Reading an antibody interface, mutation by mutation

The target is a carboxypeptidase-like regulatory domain-containing protein from Burkholderiales, possibly just one domain of it. The binding site spans several strands and adjoining loops, mixing hydrophobic and polar side chains.

Target sequence: MHNYPMVLTFVGKTGNRNQYLSDVPVTITDVNGNTVLETRSDGPFMLVSLPNGHYTVSVSYKGQAEHRTVNISNAAHARQMFVWSM

Starting antibody Fv: VH: QVHLVQSGAEVKEPGSSVTVSCKASGGLDKGYVVSWVRQAPGQGLEWMGGILLLFGITTSAQRFQGRVTFTADESTTTVYMDLSSLRSDDTAVYYCARKRARAVVADGNGNRNFKVSWGQGTLVTVSS VL: EIVMTQSPATLSLSSGERATLSCRASRSLRKGLAWYQQKPGQAPRLLIYDASNRATGFSARFAGSGSGTEFTLTISSLQSEDSAIYYCQQARQNGLFTFGQGTKVEIK

Predicted starting complex, target first:
């Protein structure tokens, strides 16, 4: 297990202003398609601790889905920012 | 045991800026959020915002957006709150508070950390 | 932002009486509510977490209850050292520390 959680942030853009979103559904799957996490965010950021490996992070907000492939490693901290137009 | 030591009291002129520091003995773990809470004389606690040390992610309460900045210096284990465009109603005791951010773990071995550490408070007086 | 509303503003009671403090949130917190005790000249002190769990160092006279939007702090037999201001704080949203306006508890 690496020492650093992955940080997810969820942002809504209205013109030139950003606001953090909460209560965003999040699903994370491994390379075999197994769900390793299914939850909802509860604040401006969400910290996720996962073993090293490759994962797909799937989120949605107001019917707009986003998917990201991420690599968790000991060499770097991971941050994923999801942005929706509002 | 972690102790948060804040900088000393300050007297400021309206329109100026103030920086309050908050040094964490025992280091700054990246999994912590340091929040800032102020209390005007005879008033309640007012959350101003804070910083997640991992990636330096900041949040601010809406009423302070545009006037407050939070930063951290890992080499000195110190967090800073900068408040600009001071006015007389900014006179307050300013507290830093540290709490471990919740993390979701895949194996279900969650650590529910409820401890909150508080600094001793810093009086900032803005002359009228 | 979540708004926290406390009542009453001041609660004046005799020693030994039962104090009941109320806190309402503008949105559901589920169980994510904390209570703090603050005495003059001191930083706030965590008293209750997750709505009902008492922090180390506080008497069993303190009990928290509630969920969702309605929460209660009860002091079953008020002692002189319990004179303080009590704040509820939403703890559902990671990294945010929104407080109610406080309830002052004092001994007549």
């Amino acid at each position: 297990m690496h020492n650093y959680p992955m940080v997810l942030t969820f942002v809504g853009k209205t013109g030139n202003r950003n606001q953090y979103l909460s209560d965003v559904p999040v699903t994370i799957t491994d390379v075999n398609g197994n769900t390793v996490l299914e939850t909802r965010s509860d604040g401006p950021f969400m910290l996720v601790s996962l073993p090293n490996g490759h994962y797909t992070v799937s989120v949605s907000y107001k019917g707009q889905a986003e998917h990201r492939t991420v690599n968790i490693s000991n060499a770097a901290h991971a941050r994923q920012m999801f942005v929706w137009s509002m | 045991q972690v102790h948060l030591v804040q900088s000393g009291a300050e007297v400021k002129e309206p329109g100026s800026s103030v920086t309050v520091s908050c040094k964490a003995s025992g280091g700054l773990d990246k999994g912590y959020v340091v929040s800032w809470v102020r209390q005007a004389p005879g008033q309640g606690l007012e959350w101003m915002g804070g910083i997640l040390l991992l990636f330096g992610i900041t949040t601010s309460a809406q009423r302070f957006q545009g006037r407050v900045t939070f930063t951290a210096d890992e080499s000195t284990t110190t967090v800073y709150m900068d408040l600009s465009s001071l006015r007389s109603d900014d006179t307050a005791v300013y507290y830093c508070a540290r709490k471990r951010a919740r993390a979701v773990v895949a194996d279900g071995n969650g650590n529910r950390n409820f401890k909150v550490s508080w600094g001793q408070g810093t009086l900032v007086t803005v002359s009228s | 932002e979540i708004v926290m509303t406390q009542s009453p503003a001041t609660l004046s009671l005799s020693s030994g009486e039962r104090a009941t403090l109320s806190c309402r949130a503008s949105r559901s917190l589920r169980k994510g509510l904390a209570w703090y005790q603050q005495k003059p000249g001191q930083a706030p002190r965590l008293l209750i977490y997750d709505a009902s769990n008492r922090a180390t160092g506080f008497s069993a006279r303190f009990a928290g209850s509630g969920s969702g939007t309605e929460f209660t702090l009860t002091i079953s037999s008020l002692q002189s050292e319990d004179s303080a201001i009590y704040y509820c704080q939403q703890a559902r949203q990671n990294g945010l520390f929104t407080f109610g306006q406080g309830t002052k508890v004092e001994i007549k």

All structures and outcomes here are computed predictions, untested by experiment. Antibody residues are marked HC (heavy chain) or LC (light chain) and numbered sequentially along each chain; unmarked residues are the target's. Each round mutates the reference, the best design so far, and is compared with it.

1. HC Val105 in CDR-H3 grazes Ser49, and LC Arg27 in CDR-L1 grazes Ser22. What follows from HC Val105→Ile with LC Arg27→Gln? Predicted affinity falls sharply. The variant cannot be placed reliably on the target, and such faint original contacts do not explain why.

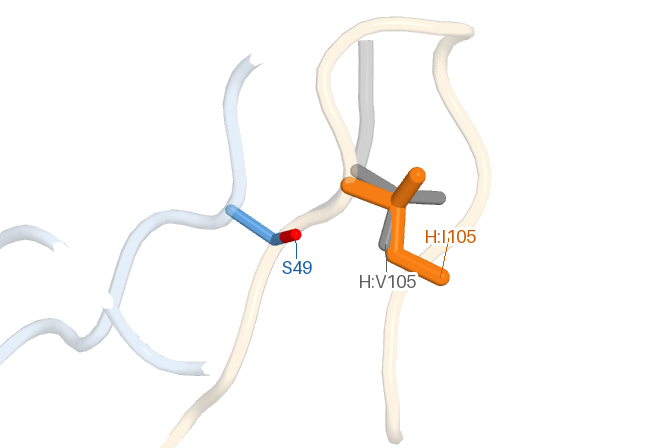
HC Val105→Ile beside Ser49, with the old side chain gray, the new one orange and target residues blue. Throughout, dashed lines are the polar contacts of just the one model drawn; the text counts only contacts that most of the models share.

2. HC Phe55 in CDR-H2 rests against Val7, His77, Ala78 and Arg79, while LC Leu96 in CDR-L3 meets Pro44. How does HC Phe55→Arg with LC Leu96→Asn fare? It is a much poorer predicted binder, with no dependable pose. Two hydrophobic contacts are at stake, and a positive charge near Arg79 may add repulsion.

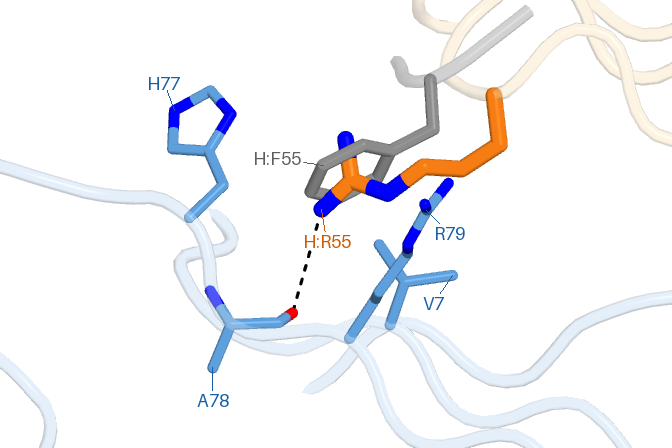
HC Phe55→Arg with Val7, His77, Ala78 and Arg79.

3. What about HC Phe55→Ile with HC Val105→Leu, changing the ring by Val7 and Arg79 and the side chain near Ser49? The modelled interface deteriorates severely, and the pose is uncertain. Both replacements are hydrophobic, so shape may matter: isoleucine lacks phenylalanine's broad, flat face.

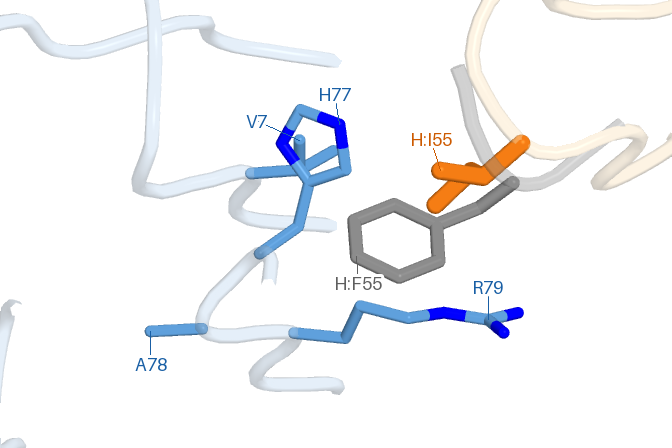
HC Phe55→Ile with Val7, His77, Ala78 and Arg79.

4. HC Leu54 contacts Val7 and His77, HC Arg102 forms a salt bridge with Asp42, and HC Val105 lies near Ser49. LC Asn94 touches Phe45 and shares a backbone hydrogen bond with Asp42. What do HC Leu54→Tyr, HC Arg102→Lys, HC Val105→Phe and LC Asn94→Leu do? Predicted affinity falls, and no clear pose emerges. Lysine keeps the charge but loses arginine's forked hydrogen-bonding group, one possible cause among several.

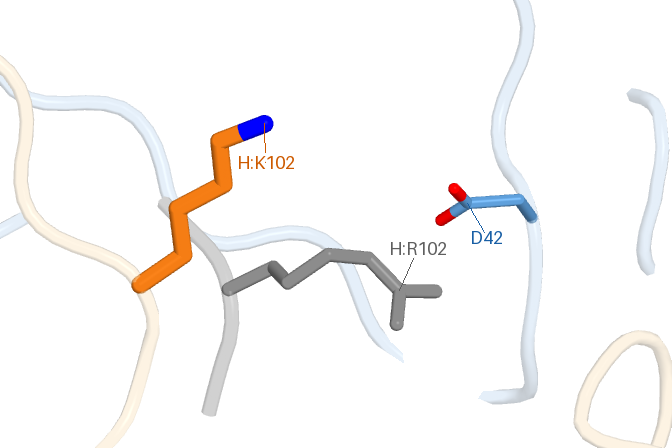
HC Arg102→Lys near Asp42, overlaid on the earlier pose.

5. In CDR-H3, HC Ala101 sits against Phe45 and Leu47, and HC Ala106 skims Val36, Ser49 and Leu50. What happens with HC Ala101→Tyr and HC Ala106→Tyr? The modelled interface deteriorates, leaving the placement doubtful. A ring may not fit where a methyl group already reaches the target.

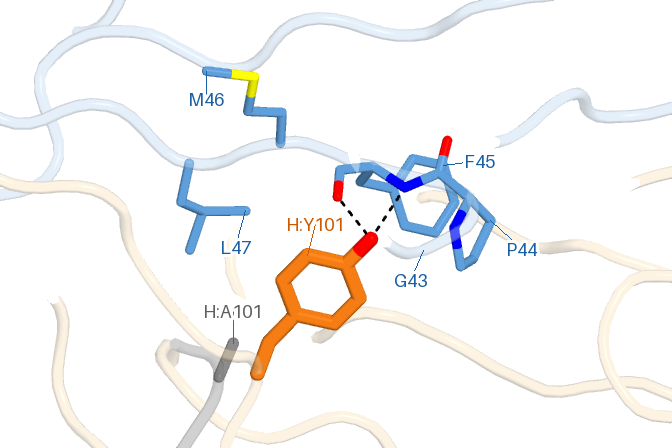
HC Ala101→Tyr with the target stretch from Gly43 to Leu47.

6. How does HC Ala101→Trp, at the same Phe45 and Leu47 contact, combine with LC Gln93→His, where glutamine lies against Asp42 and Gly43? This is a poorer predicted binder, again without a trustworthy pose. Crowding at HC 101 would fit both this round and the previous one, though neither isolates it.

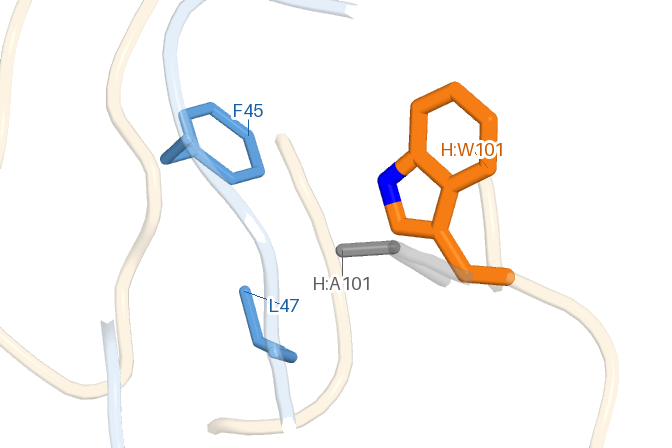
HC Ala101→Trp with Phe45 and Leu47, overlaid on the earlier pose.

7. In CDR-H1, HC Asp29 has no lasting contact and HC Val33 touches Phe45. HC Ala103 meets Leu47, while HC Val104 touches Leu37 and makes backbone hydrogen bonds with Leu47 and Ser49. What comes of HC Asp29→Tyr, HC Val33→Ile, HC Ala103→Ile and HC Val104→Tyr? Predicted affinity rises, and all four enter the reference. HC Tyr104 keeps the backbone bonds, lies against Thr39, Met46 and Val48, and hydrogen-bonds to Asp42. HC Ile103 adds Ser49, HC Ile33 stays on Phe45, and HC Tyr29 makes no stable contact. Broader CDR-H3 packing is the likeliest explanation.

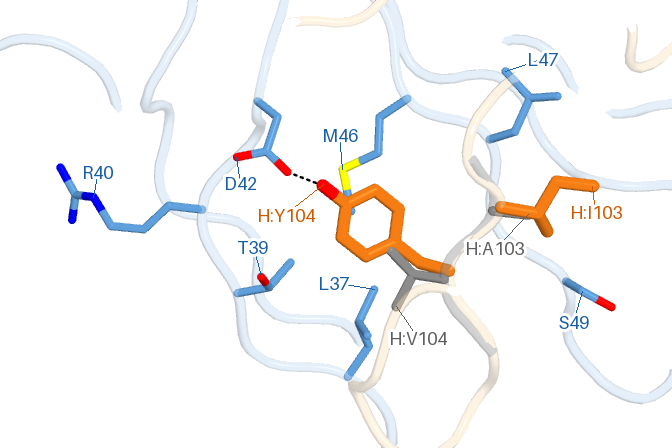
HC Val104→Tyr and HC Ala103→Ile with Leu37, Thr39, Asp42, Met46, Leu47 and Ser49.

8. HC Leu54 now touches Val7, HC Ala106 and HC Asp107 both brush Val36, and LC Leu96 meets Pro44. Where do HC Leu54→Ala, HC Ala106→Arg, HC Asp107→Gly and LC Leu96→Arg lead? Predicted affinity holds level, so the reference stays. HC Arg106 leans on Val36 and HC Gly107 bonds to its backbone, but the Val7 and Pro44 contacts of the other two mutated residues disappear. The pose moves, and gains plausibly offset losses.

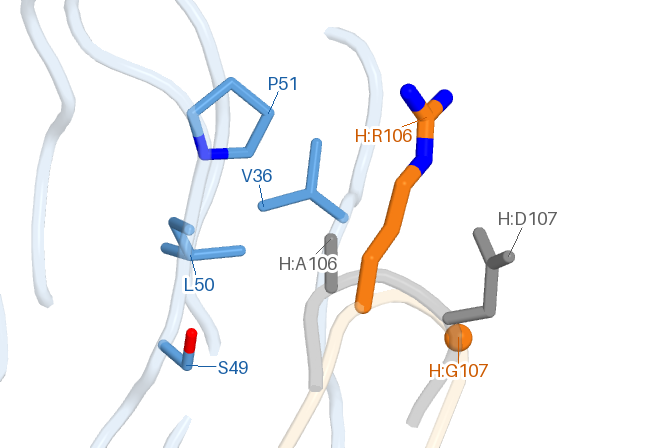
HC Ala106→Arg and HC Asp107→Gly with Val36, Ser49, Leu50 and Pro51.

9. With HC Phe55 on Val7 and His77 through Arg79, and HC Ile103 on Leu47 and Ser49, what is the effect of HC Phe55→Tyr plus HC Ile103→Phe? The modelled interface deteriorates greatly. HC Phe103 keeps the same partners, but HC Tyr55 moves to Thr9 and Met81 as the pose changes. CDR-H2 gains hydrogen bonds to Tyr20 while losing packing on Val7, Leu47 and Arg79. Perhaps the original patch cannot accommodate a hydroxyl.

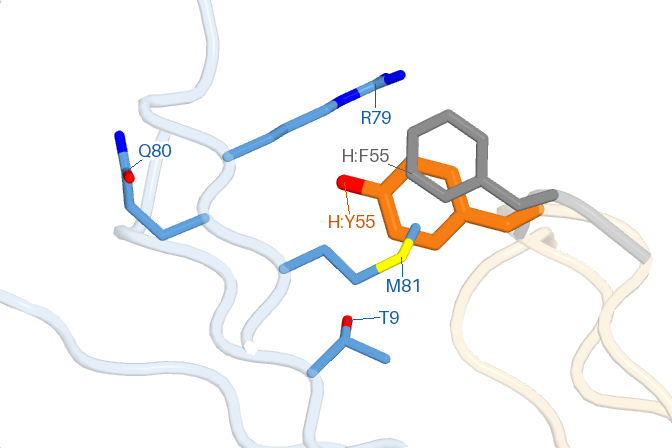
HC Phe55→Tyr with Thr9, Arg79, Gln80 and Met81, the old binder overlaid on the new pose.

10. Across CDR-H2, HC Leu52 covers Phe45 and Leu47, HC Leu54 touches Val7, and HC Phe55 and HC Ile57 both reach Val7 and Arg79. How do HC Leu52→Asn, HC Leu54→Phe, HC Phe55→Ile and HC Ile57→His perform? Predicted affinity drops. HC Phe54 finds Pro5, Leu47 and His77, but HC Asn52 hardly reaches Leu47, and HC Ile55 and HC His57 both leave Arg79. Disrupting this hydrophobic cluster probably costs more than the new ring returns.

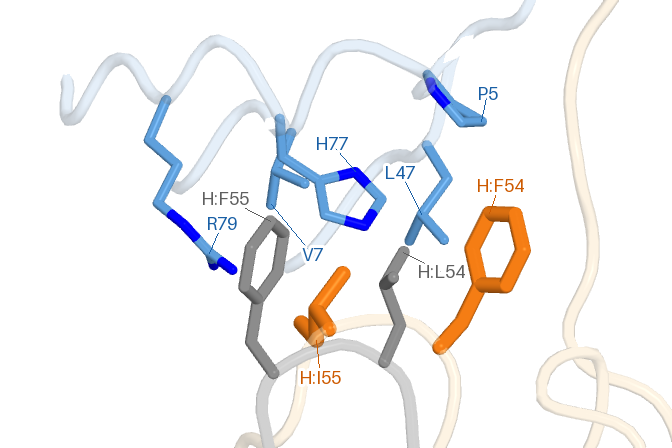
HC Phe55→Ile and HC Leu54→Phe with Pro5, Val7, Leu47, His77 and Arg79, the old binder overlaid on the new pose.

11. HC Thr59 contacts Tyr20 and Phe45, and LC Arg27 brushes Ser22. What do HC Thr59→Asn and LC Arg27→Tyr bring? The modelled interface is about as good as before, and neither is kept. HC Asn59 only skims Tyr20 and Pro44, and LC Tyr27 has no steady partner, suggesting that the original contacts contribute little.

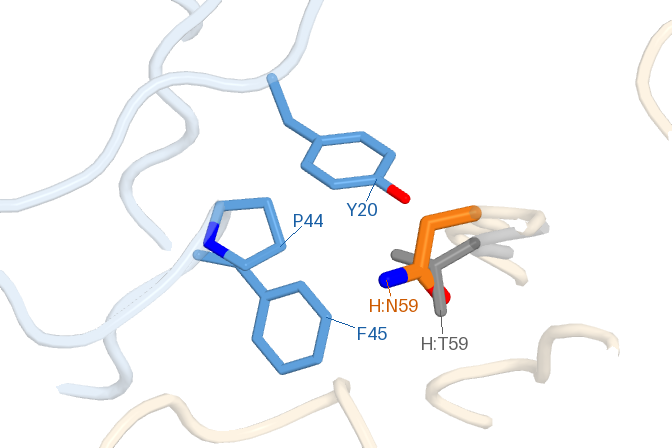
HC Thr59→Asn with Tyr20, Pro44 and Phe45.

12. HC Ile33 rests on Phe45, HC Thr58 grazes Tyr20, HC Thr59 touches both, and HC Val105 skims Leu37 and Ser49. What results from HC Ile33→Arg, HC Thr58→Leu, HC Thr59→Asn and HC Val105→Ile? The variant is a poorer predicted binder. HC Arg33 scarcely meets Phe45, HC Leu58 loses touch, and a changed pose pulls HC Phe55 off His77 and Ala78. Since HC Asn59 was tolerated in round 11, the charge beside Phe45 is a likelier suspect.

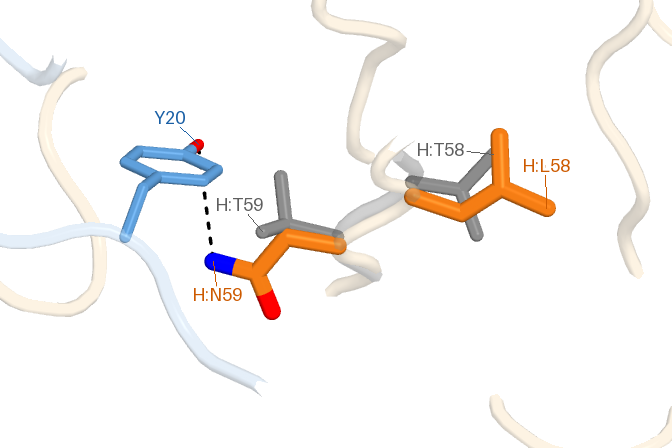
HC Thr59→Asn and HC Thr58→Leu near Tyr20, the old binder overlaid on the new pose.

13. HC Val105 lightly touches Leu37 and Ser49, and LC Arg92 in CDR-L3 forms a salt bridge with Asp42. How does HC Val105→Thr with LC Arg92→Tyr turn out? The modelled interface improves, and both are carried forward. LC Tyr92 hydrogen-bonds to Asp23, while HC Thr105 keeps the same light contacts. With HC Arg102 already serving Asp42, a bond elsewhere may be worth more, though threonine could also contribute.

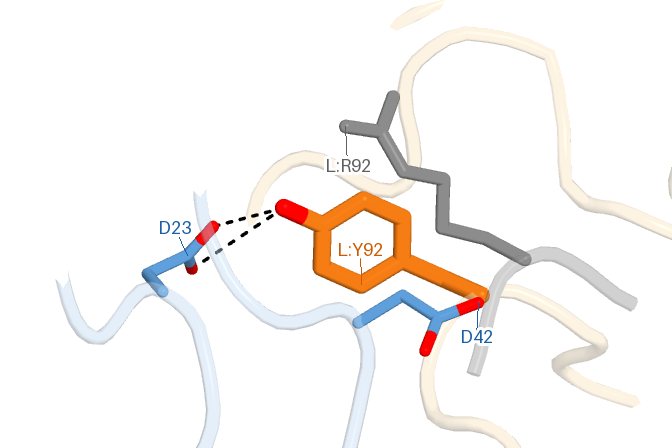
LC Arg92→Tyr with Asp23 and Asp42.

14. HC Tyr29 has no regular partner, while HC Tyr104 lies against Thr39, Asp42, Met46 and Val48 and hydrogen-bonds to Asp42. What about HC Tyr29→Ile with HC Tyr104→Phe? Predicted affinity is essentially unchanged, and the reference stands. HC Ile29 remains free. HC Phe104 loses the Asp42 bond but keeps the backbone bonds and most packing, so the hydroxyl appears dispensable.

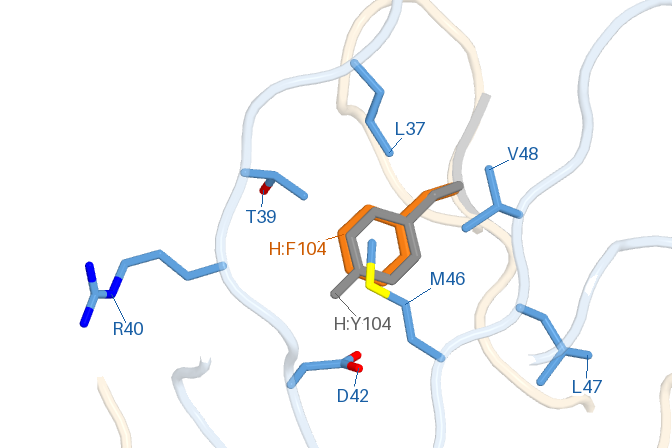
HC Tyr104→Phe with Thr39, Asp42, Met46, Leu47 and Val48.

15. What happens when HC Tyr104→Ala, at that same site, joins HC Ala106→Ser, where alanine skims Val36, Ser49 and Leu50? Predicted affinity falls. HC Ala104 retains only the backbone bonds, and HC Ser106 remains a marginal contact. Together with round 14, this suggests that the ring's packing is what counts.

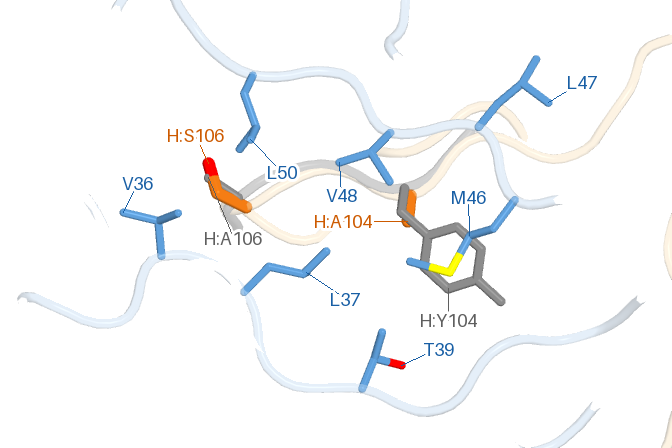
HC Tyr104→Ala and HC Ala106→Ser with Val36, Leu37, Thr39, Met46, Val48 and Leu50.

16. HC Gly31 in CDR-H1 just reaches Leu47, and LC Asn94 lies against Asp42, bonded backbone to backbone. What do HC Gly31→Ile and LC Asn94→Gln produce? The result is a better predicted binder and becomes the reference. HC Ile31 settles on Pro5, while the longer LC Gln94 keeps the bond and reaches Phe45. Either added contact could help by burying hydrophobic surface.

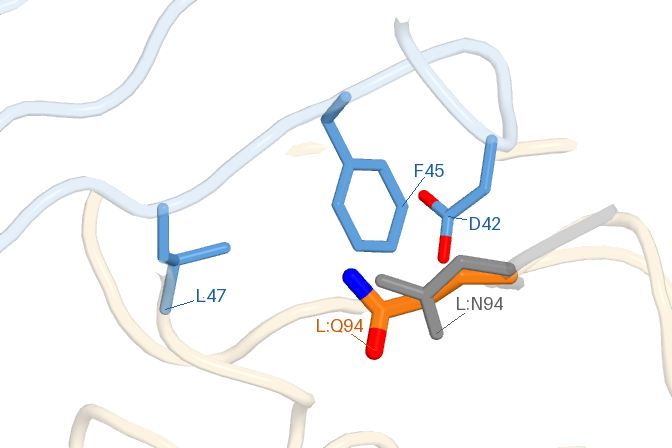
LC Asn94→Gln with Asp42, Phe45 and Leu47.

17. HC Arg102 pairs with Asp42, and HC Thr105 grazes Leu37 and Ser49. How do HC Arg102→Gly and HC Thr105→Trp fare? Predicted affinity falls steeply. HC Gly102 makes a backbone bond with Leu47, HC Trp105 adds no contact, and the binder shifts, losing CDR-H1 packing on Tyr4 and Pro5. The missing salt bridge and a floppier loop are plausible causes, as is the tryptophan's bulk.

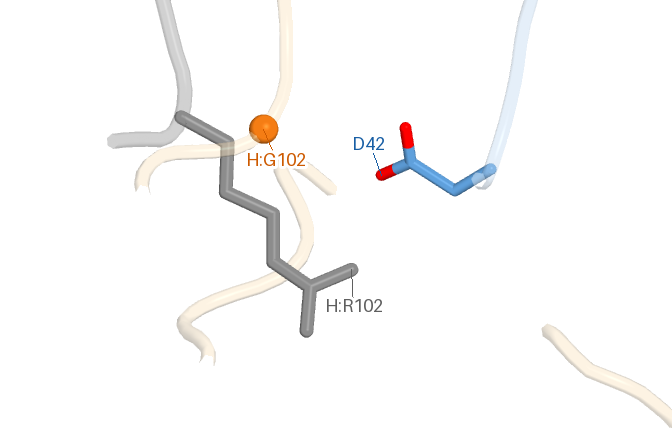
HC Arg102→Gly with Asp42.

18. HC Lys30 touches Tyr4, HC Ile31 touches Pro5, LC Tyr92 bonds to Asp23, and LC Gln94 meets Phe45 and the Asp42 backbone. What follows from HC Lys30→Val, HC Ile31→Leu, LC Tyr92→Arg and LC Gln94→Phe? The modelled interface deteriorates sharply. HC Leu31 and LC Phe94 keep their packing, but the Tyr4 contact and both hydrogen bonds vanish, and LC Arg92 touches Asp42 without a salt bridge. These losses probably add up.

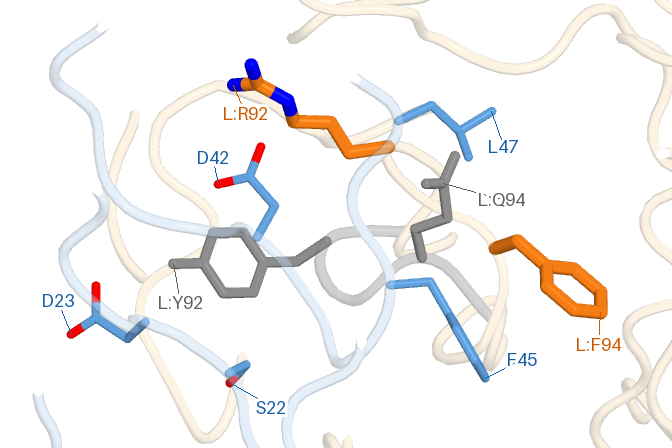
LC Gln94→Phe and LC Tyr92→Arg with Ser22, Asp23, Asp42, Phe45 and Leu47.

The best design comes from round 16 and also carries the mutations of rounds 7 and 13. It is a far better predicted binder than the starting antibody, with a confidently modelled interface.

Final sequence: VH: QVHLVQSGAEVKEPGSSVTVSCKASGGLYKIYIVSWVRQAPGQGLEWMGGILLLFGITTSAQRFQGRVTFTADESTTTVYMDLSSLRSDDTAVYYCARKRARIYTADGNGNRNFKVSWGQGTLVTVSS VL: EIVMTQSPATLSLSSGERATLSCRASRSLRKGLAWYQQKPGQAPRLLIYDASNRATGFSARFAGSGSGTEFTLTISSLQSEDSAIYYCQQAYQQGLFTFGQGTKVEIK

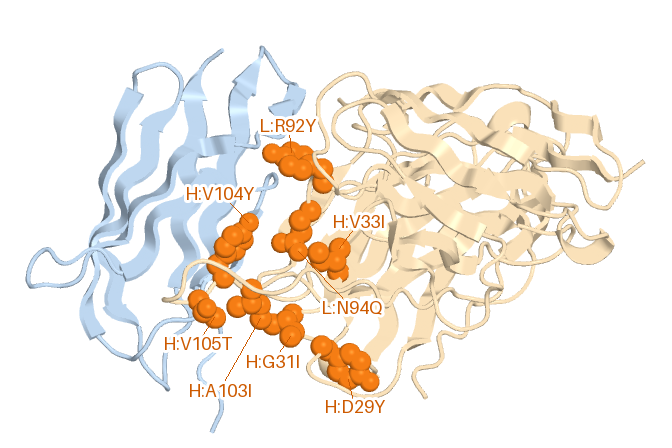
The final complex, target pale blue and binder pale orange, with side chains that differ from the start as orange spheres.

What does this target want? Because mutations always come in groups, single-position preferences are inferences. The predictions favor hydrophobic cover from Pro5 and Val7 across to Phe45, Leu47 and Arg79, supplied by isoleucines at HC 31, 33, 57 and 103, leucine at HC 52 and phenylalanine at HC 55. They favor an aromatic ring at HC 104, against Thr39 and Met46, with its backbone bonded to Leu47 and Ser49. Among polar contacts, they favor HC Arg102 paired with Asp42, LC Gln94 bonded to the Asp42 backbone and LC Tyr92 bonded to Asp23.

The predictions argue against replacing HC Phe55, even with tyrosine, removing HC Arg102, placing charge at HC 33, or putting large rings at HC 101. HC 105 looks best kept small, since every variant with something larger than valine or threonine there is a poorer predicted binder.